Mutations in a minibinder designed against a Streptomyces tail assembly chaperone

The starting design was a helical minibinder of 90 residues, and it had no well-defined placement on its target, a tail assembly chaperone from Streptomyces. All structures and binding effects described here were computed rather than measured.

Target sequence: MAEALRDGRGGILGLVRLLSEYGEAVEADLRETYGVRLGDLFARDAGGRPLLTWRELSSYVRQLPARARTRLAMGETDGVWGLQEHLQALTIDELRVANWQRANEGVKQSKQTKPPAPLTRPGVGRGRDKNSPERIAKRKAALERAADRRRAIAAGEIT

Starting binder sequence: SKNEKLINKFYDKLDDAVDIVDSDLSEDDKLKKLSEIVESIIDDAKKEGLPTITSDFLELRARMVKNGLSKEVNAGQWLYFIASEILKFQ

Predicted structure:
Amino acid sequence: MAEALRDGRGGILGLVRLLSEYGEAVEADLRETYGVRLGDLFARDAGGRPLLTWRELSSYVRQLPARARTRLAMGETDGVWGLQEHLQALTIDELRVANWQRANEGVKQSKQTKPPAPLTRPGVGRGRDKNSPERIAKRKAALERAADRRRAIAAGEIT
Amino acid sequence: SKNEKLINKFYDKLDDAVDIVDSDLSEDDKLKKLSEIVESIIDDAKKEGLPTITSDFLELRARMVKNGLSKEVNAGQWLYFIASEILKFQ
Repeated sequence: MAEALRDGRGGILGLVRLLSEYGEAVEADLRETYGVRLGDLFARDAGGRPLLTWRELSSYVRQLPARARTRLAMGETDGVWGLQEHLQALTIDELRVANWQRANEGVKQSKQTKPPAPLTRPGVGRGRDKNSPERIAKRKAALERAADRRRAIAAGEIT
Repeated sequence: SKNEKLINKFYDKLDDAVDIVDSDLSEDDKLKKLSEIVESIIDDAKKEGLPTITSDFLELRARMVKNGLSKEVNAGQWLYFIASEILKFQ
């Protein structure tokens, strides 16, 4: 989202690209989150003022929640987990360590099995390599197919 | 690069177009000012010797003139079309 809607010279082009590629998701998210319609961009009130300005649209899209349809369609997963999900992952990690400790009770440290790795969290490796030409091209193709999960897998940071 | 400098000029013109569309100007004044921006883009594209984007914006200008009397396409829709043509060039 932030990359596509970067402030400055690329802002409006990024917004137009977003609408052209993810317009249905944007419409649903605007209706759900703000109670506005995308068509309000082209409508006027009784005083002749736009019902929704392009600058308001940019702000609304930038502020969409982490689980918004638009963000998921673009493959943005960094904020998909909230505090509850992170606490559950930590709880699972502690349970797996406890089970490993029980399985290795009374075993010499040199003969113990390898301790479990933590659960993989969303967004691991998202920023690595994203500016390489190969990653840029892959990200563009992935966004068109809504396949950011595949891009993250290809980066080798998650299974 | 030559195209990178030109696209930056187009970005500046798009920022102006956003301000026009979002303003309290009458629809007629908005369309007049947007037409001026399209003419400026055409002029810049011709100076840089870029026939494809020049032709695309000449077609857009012709559509704006044809539809100017009917008012079936509002200023916000013209902004979208202008930005979409620039996006294709990029």

Each mutant was compared with the parent sequence, meaning the best design up to that point. Mutations always refer to binder residues.

Asn74Arg, in a loop, and Leu87Gln, in helix 4, were together predicted to impair binding. Neither this mutant nor the starting design had a reliable pose, so contacts could not explain the difference.

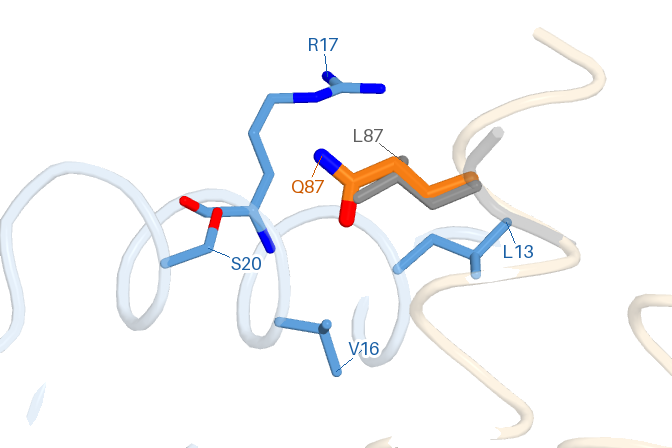
Leu87Gln near target Leu13, Val16, Arg17 and Ser20, with the old side chain in gray, the new one in orange and target residues in blue. Here and below, any dashes link polar atoms that lie close in one sampled model; only those that persist from model to model count as bonds in the text.

Tyr11Lys in helix 1 with Tyr80Phe in helix 4 gave a better predicted binder, which became the parent sequence. A defined pose now emerged, with Lys11 against target Leu13 and Phe80 against target Val16, Leu19 and Trp54. Removing the tyrosine hydroxyl plausibly suited that nonpolar patch, although neither mutation was tested alone.

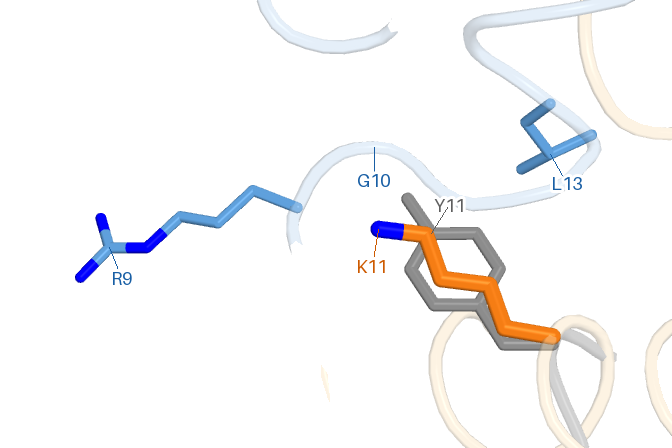
Tyr11Lys with target Arg9, Gly10 and Leu13.

Computed binding went down sharply with Glu36Lys, Phe80Ile and Ala83Ile. Glu36, in helix 2, had made no steady target contact, whereas Phe80 had covered the nonpolar patch and Ala83 had rested on target Val16. The mutant had no reliable pose. Isoleucine may have been a poor substitute for the flat ring at position 80 and too bulky at 83.

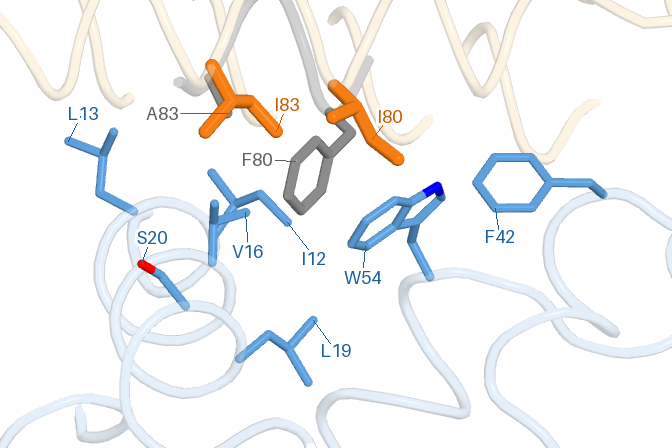
Phe80Ile and Ala83Ile with target Ile12, Leu13, Val16, Leu19, Ser20, Phe42 and Trp54.

The combination of Asp19Glu and Ser84Phe was predicted to weaken binding. Asp19, in helix 1, had formed a salt bridge with target Arg55, and Ser84, in helix 4, had only grazed target Val16. The mutant could not be placed with confidence. A longer acid might have misaligned the charge pair, or the new ring might have crowded the interface.

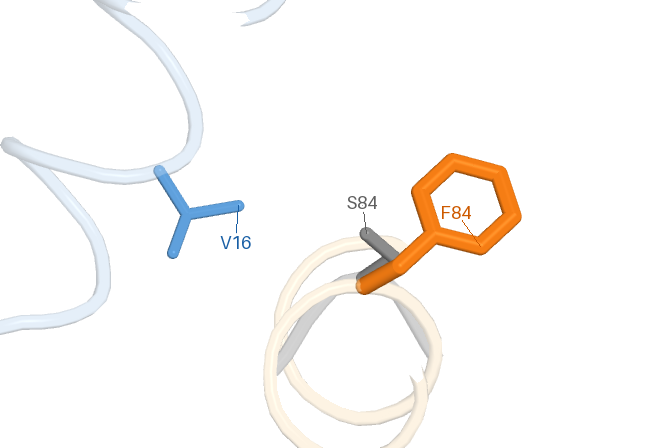
Ser84Phe beside target Val16, with the mutant laid onto the parent's pose.

Val21Met, Ile86Asp and Leu87Thr made a much poorer predicted binder. Val21, in helix 1, had lightly touched target Pro50 and Trp54. In helix 4, Ile86 had packed against target Leu13, and Leu87 against Leu13, Val16 and Arg17. The pose became uncertain, possibly because a charged and a small polar side chain had replaced two hydrophobic ones facing a largely nonpolar surface.

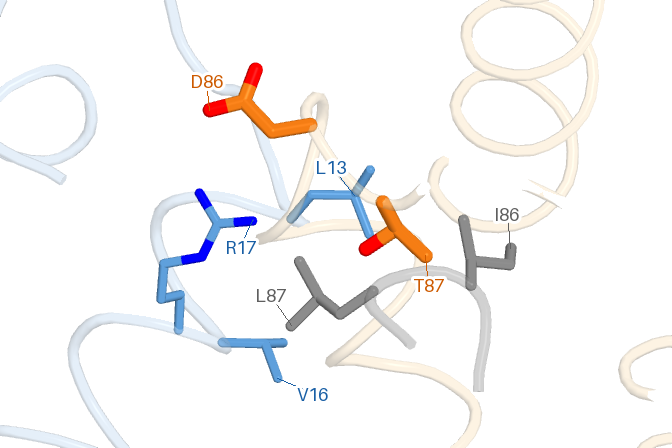
Leu87Thr and Ile86Asp with target Leu13, Val16 and Arg17, with the mutant laid onto the parent's pose.

Glu27Phe, Leu79Phe and Ala83Val were predicted to impair binding severely, and left no dependable pose. The first removed the acid in helix 2 that had paired with target Arg44. The others enlarged helix 4 residues that had packed against target Trp54 and Val16, respectively. Both mutants with a larger residue at 83 thus fared badly, which suggested limited room there, though each carried other mutations.

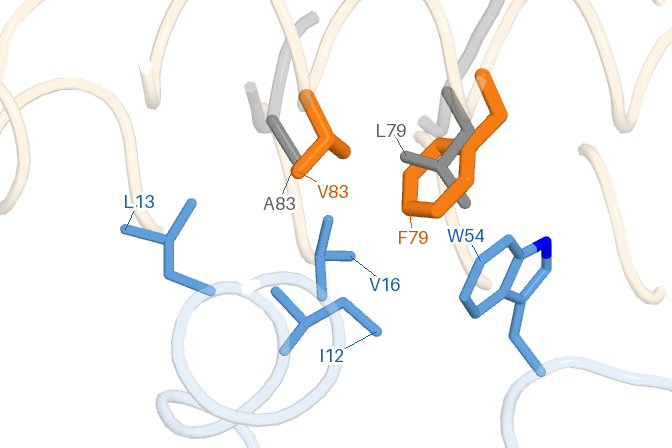
Ala83Val and Leu79Phe with target Ile12, Leu13, Val16 and Trp54.

With Val18Ile and Asp22Asn, both in helix 1, computed binding fell steeply. Val18 had lain against target Ile12 and Arg55, while Asp22 had packed against Thr53 and hydrogen-bonded to the backbone of Trp54 and Arg55. No clear pose remained. A carboxylate can accept hydrogen bonds from neighboring backbone NH groups through both oxygens, which asparagine cannot match, but added bulk at 18 could also have contributed.

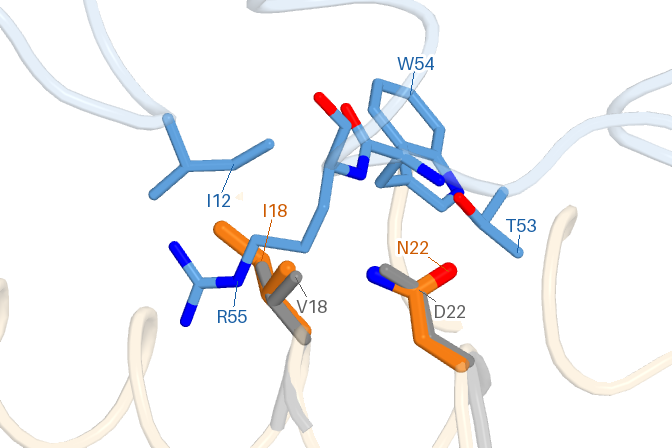
Asp22Asn and Val18Ile with target Ile12, Thr53, Trp54 and Arg55, with the mutant laid onto the parent's pose.

The loop mutations Asp24Trp and Asn74Phe left predicted binding about the same, and the parent sequence was kept. Trp24 packed against target Arg49 in place of the salt bridge made by Asp24. Phe74 still touched target Phe42 but lacked the hydrogen bond that Asn74 had made to its backbone. New nonpolar contact may have roughly offset the lost polar interactions.

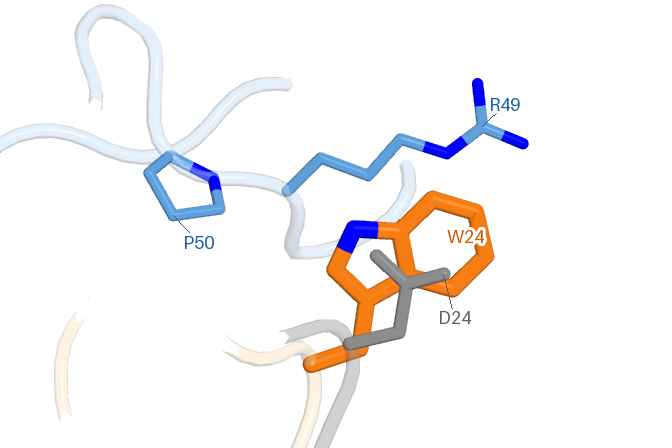
Asp24Trp with target Arg49 and Pro50.

Glu27Asp with Leu87Lys was a poorer predicted binder, without a reliable pose. Aspartate kept the charge of Glu27 but may have been too short to reach target Arg44. Lysine put a positive charge where leucine had packed against target Leu13, Val16 and the likewise positive Arg17.

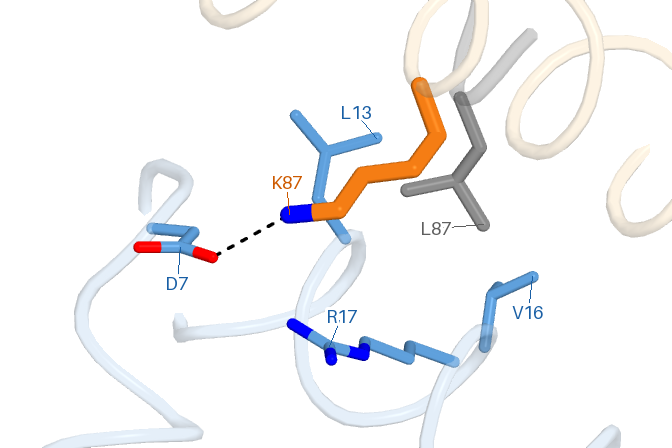
Leu87Lys with target Asp7, Leu13, Val16 and Arg17.

Ser23Leu and Gln90Met were predicted to weaken binding greatly, and the mutant had no settled placement. Ser23, in a loop, had only brushed target Pro50, as the terminal Gln90 had brushed Leu13 and Arg17. Both mutations made a peripheral polar residue hydrophobic, but such slight contacts did not explain so large an effect.

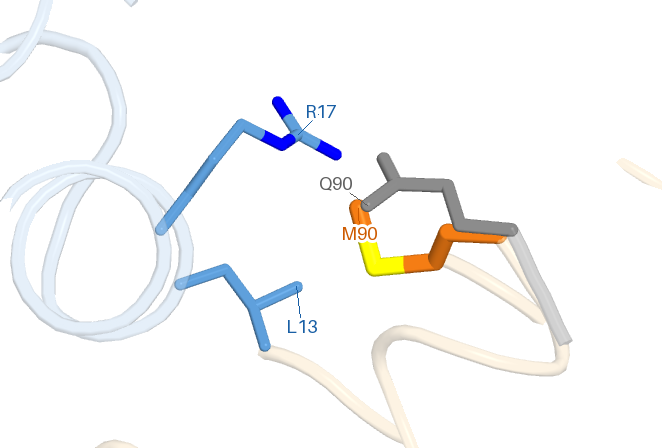
Gln90Met near target Leu13 and Arg17, with the mutant laid onto the parent's pose.

Gly76Ser and Gln77Lys, neighbors in helix 4, were predicted to improve binding greatly, and both were carried forward. Gly76 had made only glancing contact with target Phe42 and Trp54. Ser76 packed against Phe42 and hydrogen-bonded to both the Leu41 backbone and Trp54. Lys77 lay against Phe42 as Gln77 had, while binder Asn74 stopped packing on that residue. The new hydrogen bonds made serine the likelier source of the gain, although it was not tested alone.

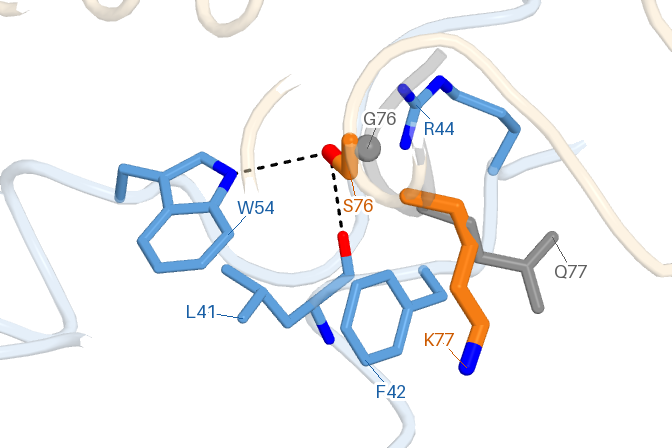
Gly76Ser and Gln77Lys with target Leu41, Phe42, Arg44 and Trp54.

Val18Thr with Ser76Pro sent computed binding far down, and the pose was no longer defined. Proline lacked the hydroxyl with which Ser76 could bond to target Leu41 and Trp54, and it may have distorted helix 4. Threonine added a polar group where Val18 had packed against target Ile12 and Arg55.

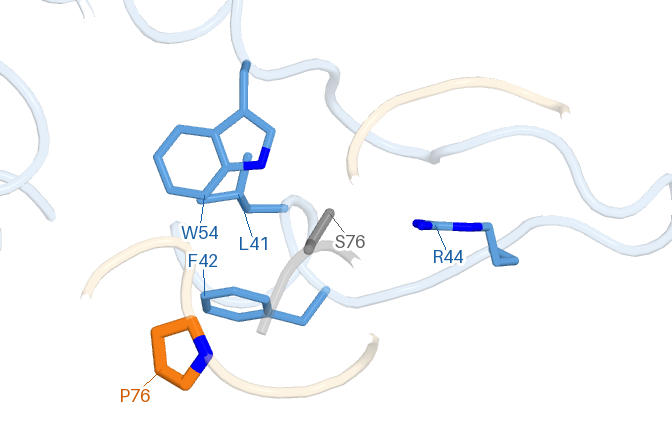
Ser76Pro with target Leu41, Phe42, Arg44 and Trp54, with the mutant laid onto the parent's pose.

Asn3Gln, Val18Ala and Gly49Lys were predicted to strengthen binding, and this mutant became the parent sequence. Position 3, in helix 1, and position 49, in a loop, made no steady target contact before or after. Ala18 kept the contact with target Ile12 but not that with Arg55, and binder Asp15 gained a hydrogen bond to the Ile12 backbone. The smaller side chain may have let helix 1 settle closer, though indirect effects of the other two mutations could not be excluded.

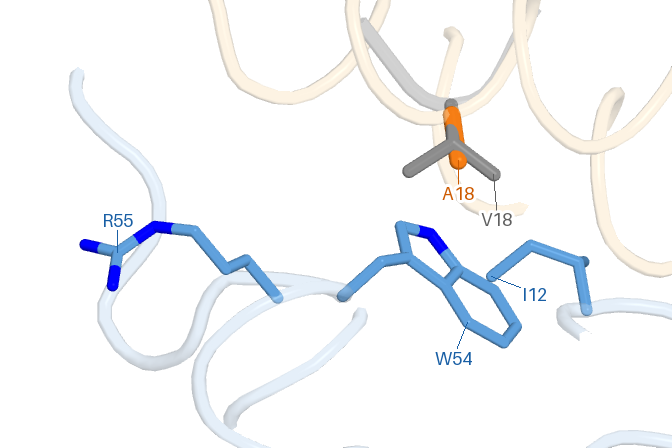
Val18Ala with target Ile12, Trp54 and Arg55.

Ala18Phe, Lys77Val and Leu87Asp produced a far poorer predicted binder. Phe18 reached target Trp54 and Arg55 as well as Ile12, and Val77 stayed against Phe42. Asp87 kept contact with Leu13 and formed a salt bridge with Arg17, but no longer packed on Val16. The pose shifted: binder Lys11 gained a salt bridge with target Asp7, and Ser76 packed against Trp54. However, binder Asp15 and Gln90 lost their hydrogen bonds to target Ile12 and Arg17, and Asp22 left Thr53. The new contacts apparently did not make up for a disturbed fit.

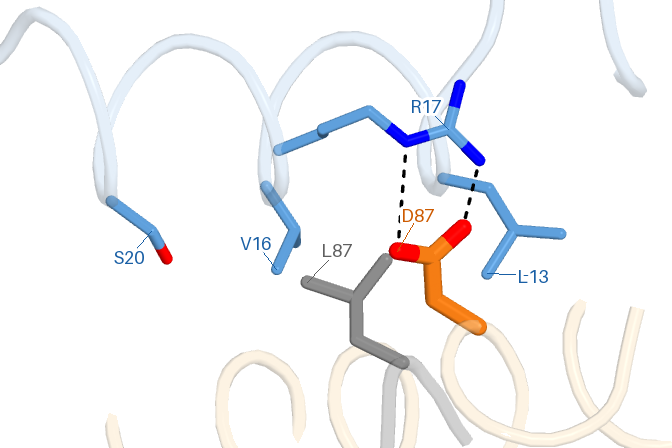
Leu87Asp with target Leu13, Val16, Arg17 and Ser20.

Computed binding went down with Asp15Ser and Glu27Ile. Ser15, in helix 1, merely skimmed target Arg9 and Gly10 instead of bonding to the Ile12 backbone, and Ile27 made no steady contact in place of the Arg44 salt bridge. Binder Phe80 also lost contact with target Phe42. New salt bridges from binder Lys11 and Asp12 to target Asp7 and Arg9, respectively, seemed not to compensate.

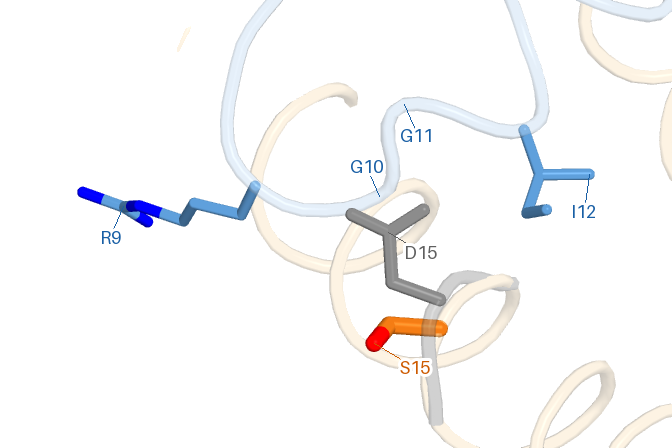
Asp15Ser with target Arg9, Gly10, Gly11 and Ile12.

The best design overall therefore carried Asn3Gln, Tyr11Lys, Val18Ala, Gly49Lys, Gly76Ser, Gln77Lys and Tyr80Phe. It was a far better predicted binder than the starting design, and its interface was modelled with confidence.

Final binder sequence: SKQEKLINKFKDKLDDAADIVDSDLSEDDKLKKLSEIVESIIDDAKKEKLPTITSDFLELRARMVKNGLSKEVNASKWLFFIASEILKFQ

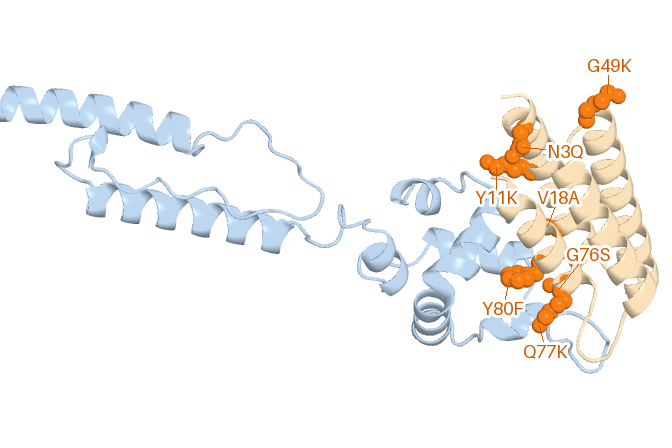
The final complex, with the target in pale blue, the binder in pale orange and side chains that differ from the start as orange spheres.

The predictions favored a binder that covered target Ile12, Leu13, Val16, Leu19, Phe42 and Trp54 with closely fitting side chains from helices 1 and 4. Phe80 was central, supported by hydrophobic Leu14, Val21, Leu79, Ile86 and Leu87, with Lys11 and Lys77 packing alongside and small alanines at 18 and 83. Around this core, they favored polar groups able to bond to the target backbone: Asp15 to Ile12, Asp22 to Trp54 and Arg55, and Ser76 to Leu41, with Ser76 also reaching the Trp54 side chain. Glu27 paired with target Arg44 and Gln90 bonded to Arg17, whereas positions 24 and 74 tolerated aromatic residues.

The predictions disfavored polar or charged residues at 86 and 87, added bulk at 18 and 83, proline at 76, and replacement of Phe80 or the acids at 15, 22 and 27. Because every mutant combined mutations, these preferences remained inferences, best supported at positions 27 and 87, where several different replacements each accompanied weaker predicted binding.